A nanobody loop against a chemotaxis protein

The surface this nanobody covers on its target, a chemotaxis protein from Gammaproteobacteria, is made of strands, neighboring loops and the end of a helix. It offers an exposed backbone edge, a glutamate, a tyrosine and several greasy side chains.

Target sequence: MNNPELLEFQSVEVLPSLLLPIAEGNLVVPNVTVAEMVPWSDPIEAQGPDWLLGYFPWRNIELPLLSFEAINGGENPGRHPRSRIAVLNCTGVSSDLAFIALLTQGIPRIARVEREQIAEGDVTPKPFELMHVRIAAEDAIIPNVAALEEAVLNLPG

Starting nanobody: QVQLVESGGGLVQAGGSLRLSCAASGNINGRNTVGWYRQTPGSQRELVATIDYTDGNYAGNTNYVDSVKGRFTISGDNAKNTVYLQMSSLKPEDTAVYYCNLKKYLGGNAGRILYWGQGTQVTVSS

Modelled complex:
């Protein structure tokens, strides 16, 4: 696998990672992909597709807040009392877009992702998924963060 | 990165005038909104005036808070990348630290980066 995001999982034998709860399961990303986990605050309203929840003020940036479930072909599950906002470091698709945010459905959990767990399985990933993996007894999705960046960059101005 | 440097603040008698300047440097290409905010101790920053910047020109819409309409004018100088706030008929209640803000819109409506200057003090004495 030559995808730069997947290569990070393959660069060491065990990669410290976070499981980010979503409506049906978890996303898994390396710890370094998450710039910060912050509590919910109401986003600035925006016109756009239903997966764009608005703009989230964070530090000196009003960054886009996304529903992974909605962009991934489902529906926005809405805010849960345990929801958090995961601010992600972008992968460099554009030098102008350094961060995006995802709505999670719970508190993140620490995971140790072993290199052996990173393999192409039988499930064909959707366009915003890189791979479906199994970490211990849990299924997780490695999200395609670059594709999320491209979707955001293609929003009408 | 964008850097903003304010100047032109100071002490002035009520009824007087001041012109504030906000010089921008760095990457200000694309669509931006430049504004002046003010803040007194213990309060949140209050918007005073904005001017839109499109395709190298400060020729877009202007906006003013009601309390300064008719007294303050925001304008820009494209050649110097500088925005001005001309303040006339100043009142003691205009006393505040004035901050320049530039909101840079990222392509595809992907978000906005906010830049702030250090602030410049305006004191209006009676």

Every structure and outcome here is computed rather than measured, with each change judged from a predicted complex. Numbering runs sequentially along each chain, without an antibody numbering scheme.

The starting nanobody binds in the model through CDR3. Its K103 and R112 form salt bridges with target E62, while the backbones of R112 and L114 hydrogen-bond to those of target E62 and N60. Binder L106 rests against target D96, G108 bonds to target L155, N109 bonds to target Y55, and A110 touches target V152 and L153. Each design modifies the baseline, the best sequence so far.

Q: With T33D in the binder's CDR1, is binding tightened or loosened?

A: Loosened, the prediction suggests. T33 has no steady target contact, and the variant cannot be placed confidently, so contacts do not explain the loss. The baseline stays.

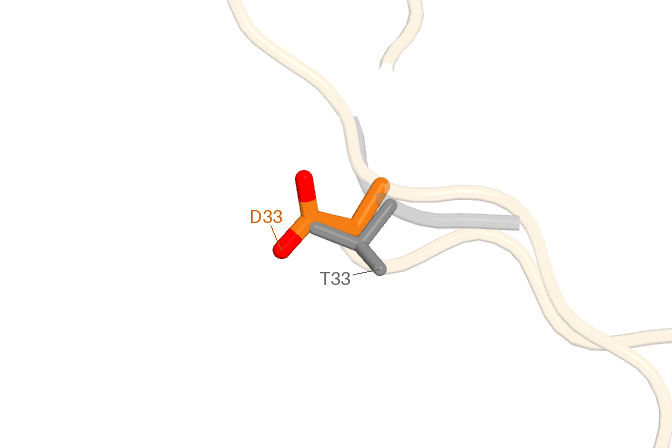
T33D, with no target residue near enough to draw; close-ups show old side chains in gray, new ones in orange and target residues in blue. Here and below, any dashes link polar atoms that lie close in one sampled model; the text counts only contacts that most of the models share.

Q: What do R112Y and L114Y do to binding?

A: They weaken predicted binding and are dropped. Binder R112 lies against target Y55 and E62, and L114 against target N60 and E62. No reliable pose emerges with the tyrosines. Losing the salt bridge could matter, as could crowding at 114.

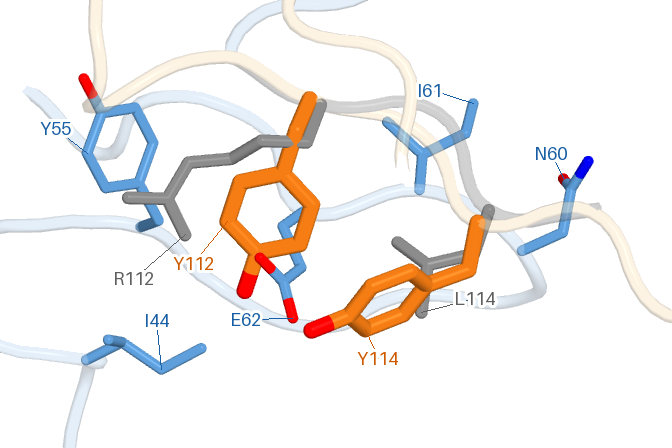
R112Y and L114Y overlaid on the earlier pose, near target Y55, N60 and E62.

Q: How does the variant with K103R and G107A stack up against the baseline?

A: Behind it in predicted binding, with its placement uncertain. Arginine keeps the charge that binder K103 offers target E62, but changes its shape. Alanine restricts the backbone at binder 107, which only grazes target L153. Either could be responsible, and neither is kept.

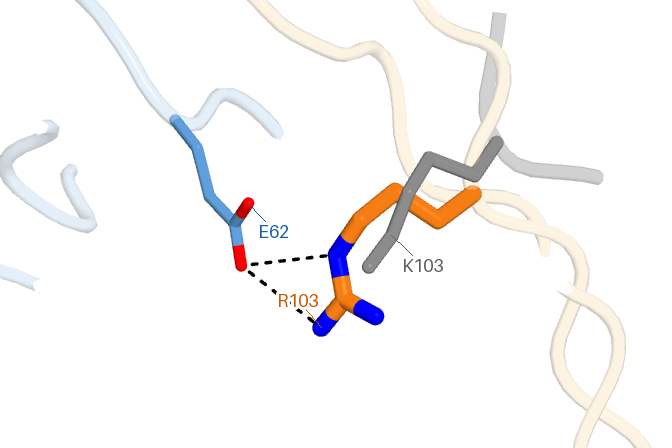
K103R beside target E62.

Q: In which direction do G108S and G111Q push binding?

A: Upward, in the model, and this becomes the baseline. Binder G111 scarcely reaches target Y55 and E62, whereas Q111 nestles against target I61 and L97 and hydrogen-bonds to the backbone of A98 and F99. The pose shifts, pressing binder K103 against target E62. Binder 108 loses its bond to target L155, and N109 loses one bond to target Y55. Filling the space at 111 plausibly outweighs those losses.

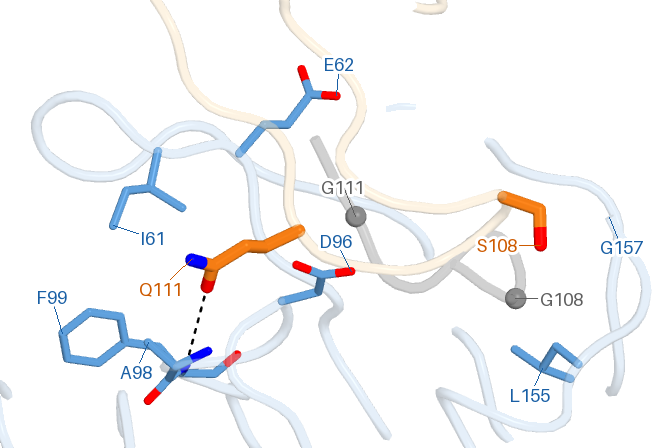
G108S and G111Q among target I61, A98, F99 and L155.

Q: Does L114G tighten or loosen binding?

A: It loosens predicted binding sharply and is discarded. Binder L114 now covers target N60, I61 and E62, and without it no convincing pose appears. Glycine can still make backbone hydrogen bonds, so the leucine probably contributes packing and holds the backbone in shape.

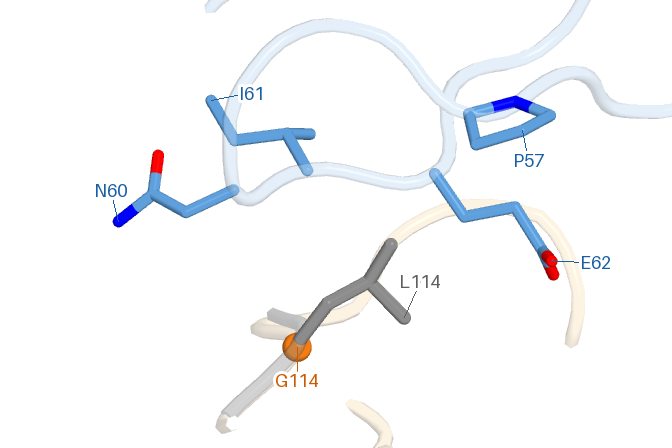
L114G overlaid on the earlier pose, near target N60, I61 and E62.

Q: What does Q111S do to binding?

A: It weakens binding in the model, so glutamine stays. Binder S111 bonds to the backbone of target D96, and A110 picks up target L97, but glutamine's packing and its bonds to target A98 and F99 disappear. Serine seems too short to fill this site.

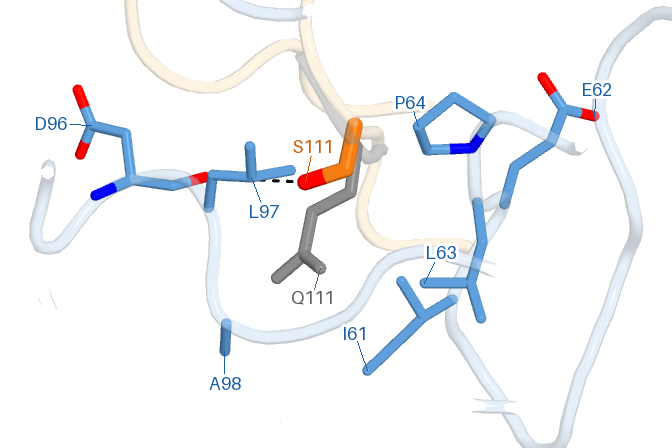
Q111S near target I61, D96, L97 and A98.

Q: How do R112Y and I113N together compare with the baseline?

A: They are predicted to fall far behind, with no dependable pose, and are set aside. Tyrosine cannot reproduce binder R112's salt bridge to target E62. Binder I113 only brushes target N60, though asparagine there might unsettle the loop.

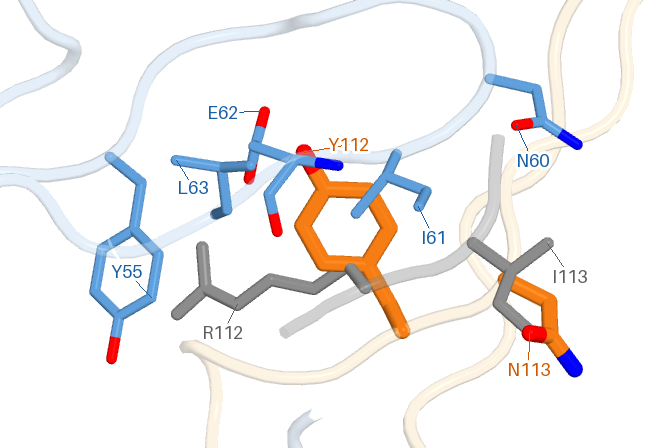
R112Y and I113N overlaid on the earlier pose, near target Y55, N60 and E62.

Q: Which way do K103R and L106G move binding?

A: Steeply downward, by the calculation, so the baseline holds. Arginine alters binder K103's fit against target E62, while glycine removes the side chain resting on target D96. The variant has no trustworthy placement, and the two effects cannot be separated.

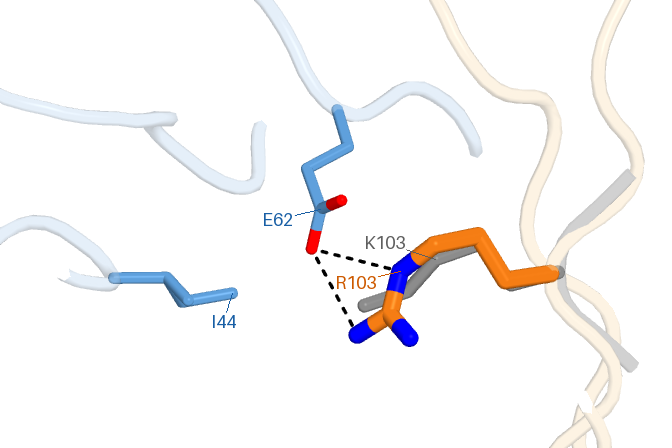
K103R near target I44 and E62.

Q: With N109T and I113K, is binding tighter or looser?

A: Looser, as modelled, and both are dropped. Binder N109 bonds to target Y55 through its backbone, and I113 hardly meets target N60. With the new pose uncertain, the cause is unclear, although branched threonine may suit the loop less well.

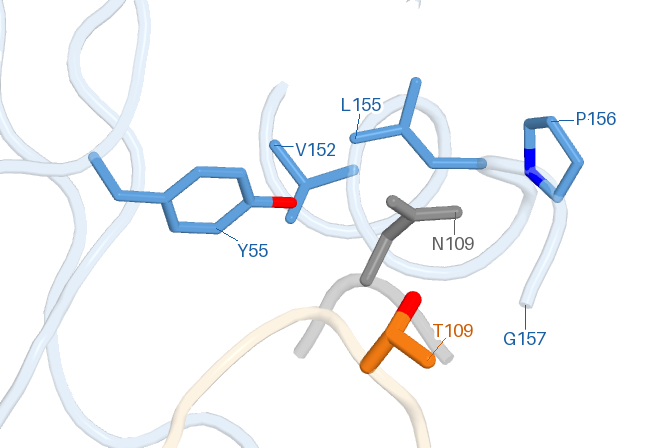
N109T near target Y55, L155 and P156.

Q: What effect do N109P and L114E have on binding?

A: They greatly weaken predicted binding, leave no credible pose and are not kept. Proline constrains the binder backbone where it bonds to target Y55. Glutamate replaces a greasy contact with a negative charge beside target E62. Both are plausible liabilities.

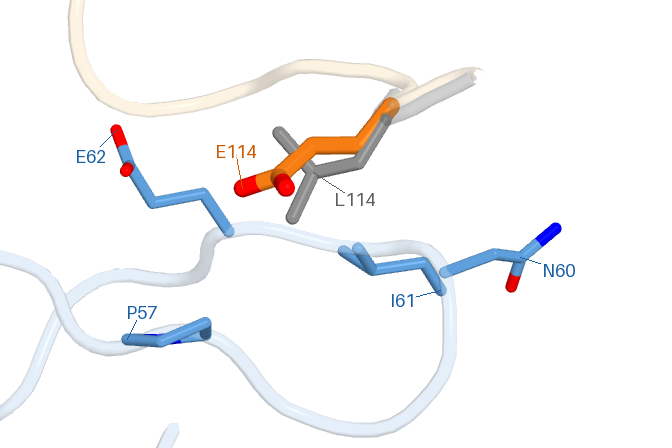
N109P and L114E's variant overlaid on the earlier pose, showing L114E near target N60, I61 and E62.

Q: How does S108G stack up against the baseline?

A: Ahead of it in predicted binding, making it the new baseline. Neither residue at binder 108 holds a steady contact here, so glycine may help by letting the loop turn more easily. Binder A110 regains target L153, while K103 loses its packing on target E62 and L114 its packing on target I61. Only G111Q now differs from the start, which credits that substitution with the gain so far.

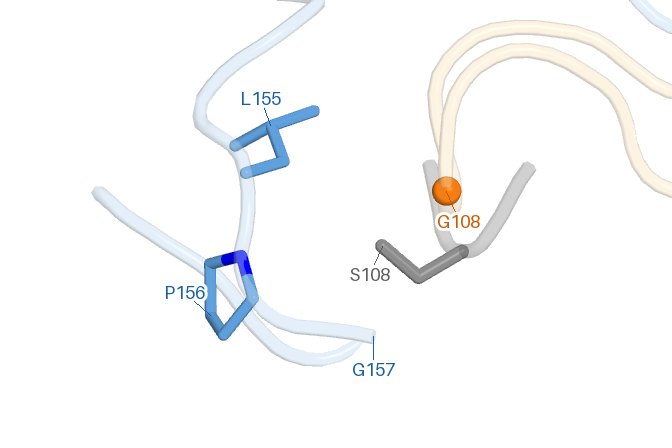
S108G near target L155, P156 and G157.

Q: On this baseline, in which direction does L114G push binding?

A: Far downward in the prediction, again without a reliable pose, so leucine stays. Binder L114 touches only target N60 and E62 here, suggesting that its value does not depend on reaching target I61.

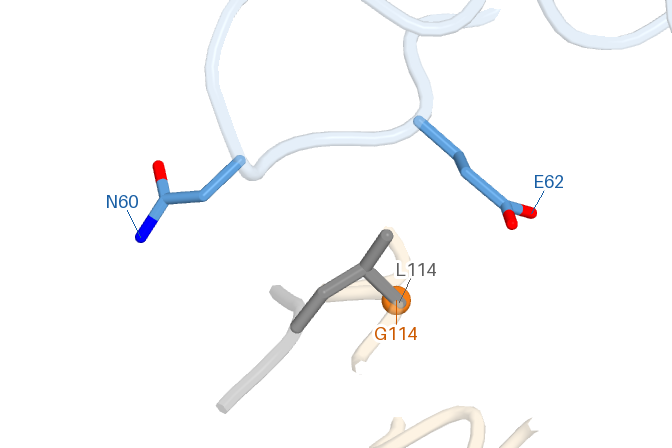
L114G beside target N60 and E62.

Q: Do R112Y and L114M tighten or loosen binding?

A: They loosen it greatly, by the model's account, and are discarded. Methionine is a fairly mild replacement for binder L114, which casts suspicion on R112's lost salt bridge to target E62. But the pose is unresolved and R112Y is not tested alone.

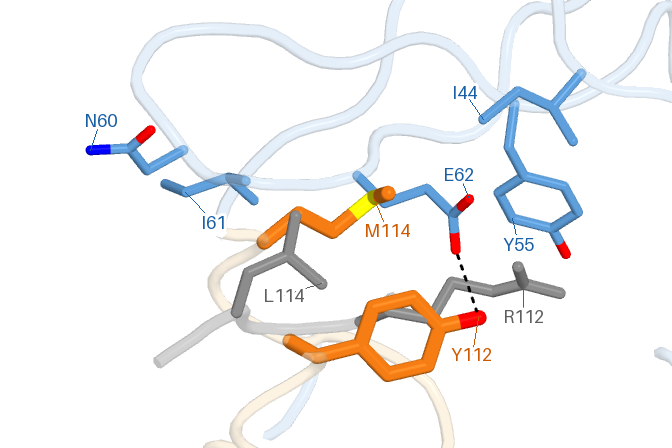
R112Y and L114M near target Y55, N60 and E62.

Q: What do A110H and Q111I do to binding?

A: They strengthen predicted binding, and both join the baseline. Where binder A110 touches target V152 and L153, histidine packs against target Y55, V152, L155 and G157, hydrogen-bonding to Y55 and to the backbone of V152 and L155. Its ring can provide both a flat surface and polar partners. Binder I111 gives up glutamine's hydrogen bonds and contact with target I61, and settles against the greasy target L63 and L97. Binder N109 loses its bonds to target Y55 and P156. The credit belongs to the pair.

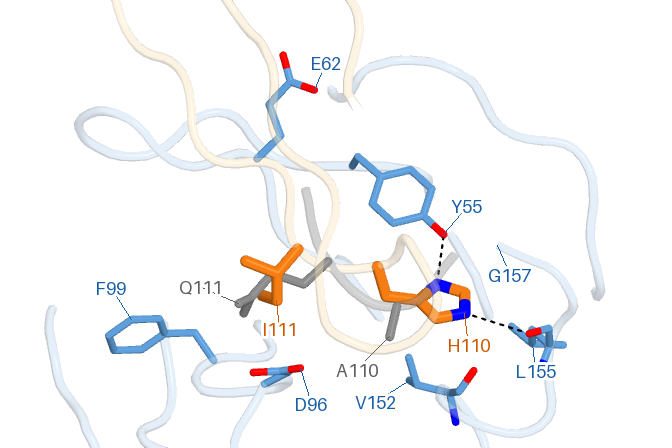
A110H and Q111I among target Y55, F99, V152, L155 and G157.

Q: Where does the variant with R112M and L114N stand against the baseline?

A: Far behind in predicted binding, so it is dropped. Methionine keeps some of binder R112's length but has no charge for target E62, and asparagine makes binder 114 polar. No confident placement shows which matters more.

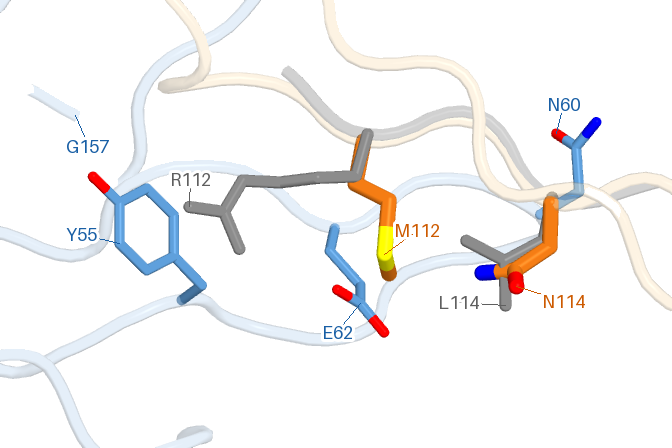
R112M and L114N overlaid on the earlier pose, near target Y55, N60 and E62.

Q: Which way do L106Y and R112K push binding?

A: Strongly downward, as computed, with no firm pose, and the baseline stays. Lysine keeps the charge at binder 112 but lacks arginine's flat, forked tip for meeting target Y55 and E62. Tyrosine at binder 106 could equally be too bulky beside target D96.

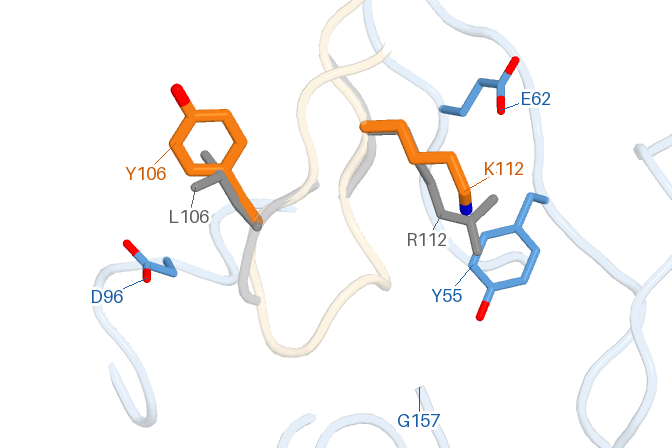
L106Y and R112K near target Y55, E62 and D96.

The best design overall differs from the start by A110H and G111I. Its predicted binding is far better, though its modelled interface is only moderately confident.

Final nanobody: QVQLVESGGGLVQAGGSLRLSCAASGNINGRNTVGWYRQTPGSQRELVATIDYTDGNYAGNTNYVDSVKGRFTISGDNAKNTVYLQMSSLKPEDTAVYYCNLKKYLGGNHIRILYWGQGTQVTVSS

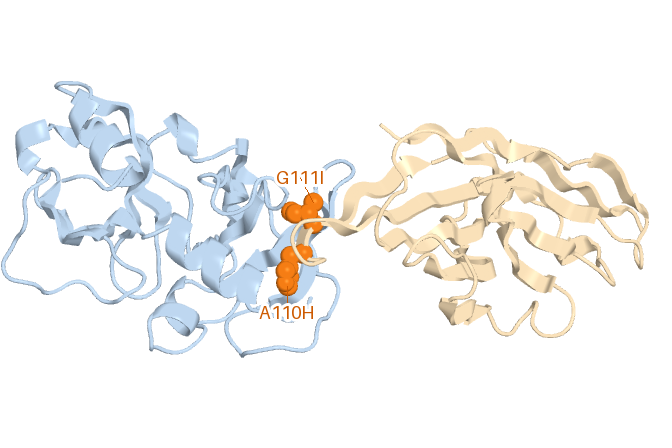
The final complex, with the target in pale blue, the binder in pale orange and the changed side chains as orange spheres.

For this target, the predictions favor a CDR3 that follows the backbone at target N60 and E62 and fills the hollows nearby. They favor lysine at binder 103 and arginine at 112, both paired with target E62, and leucines at 106 and 114 against target D96 and N60. At binder 111 they favor a side chain large enough to reach target L97, with the best result from isoleucine alongside a histidine at 110 that bridges target Y55, V152 and L155. Glycine is preferred to serine at binder 108.

They argue against glycine or serine at binder 111, glycine at 114 and aspartate at 33. Replacing binder K103, L106 or R112 also looks risky, even when charge is preserved, although those positions are only ever changed alongside another substitution.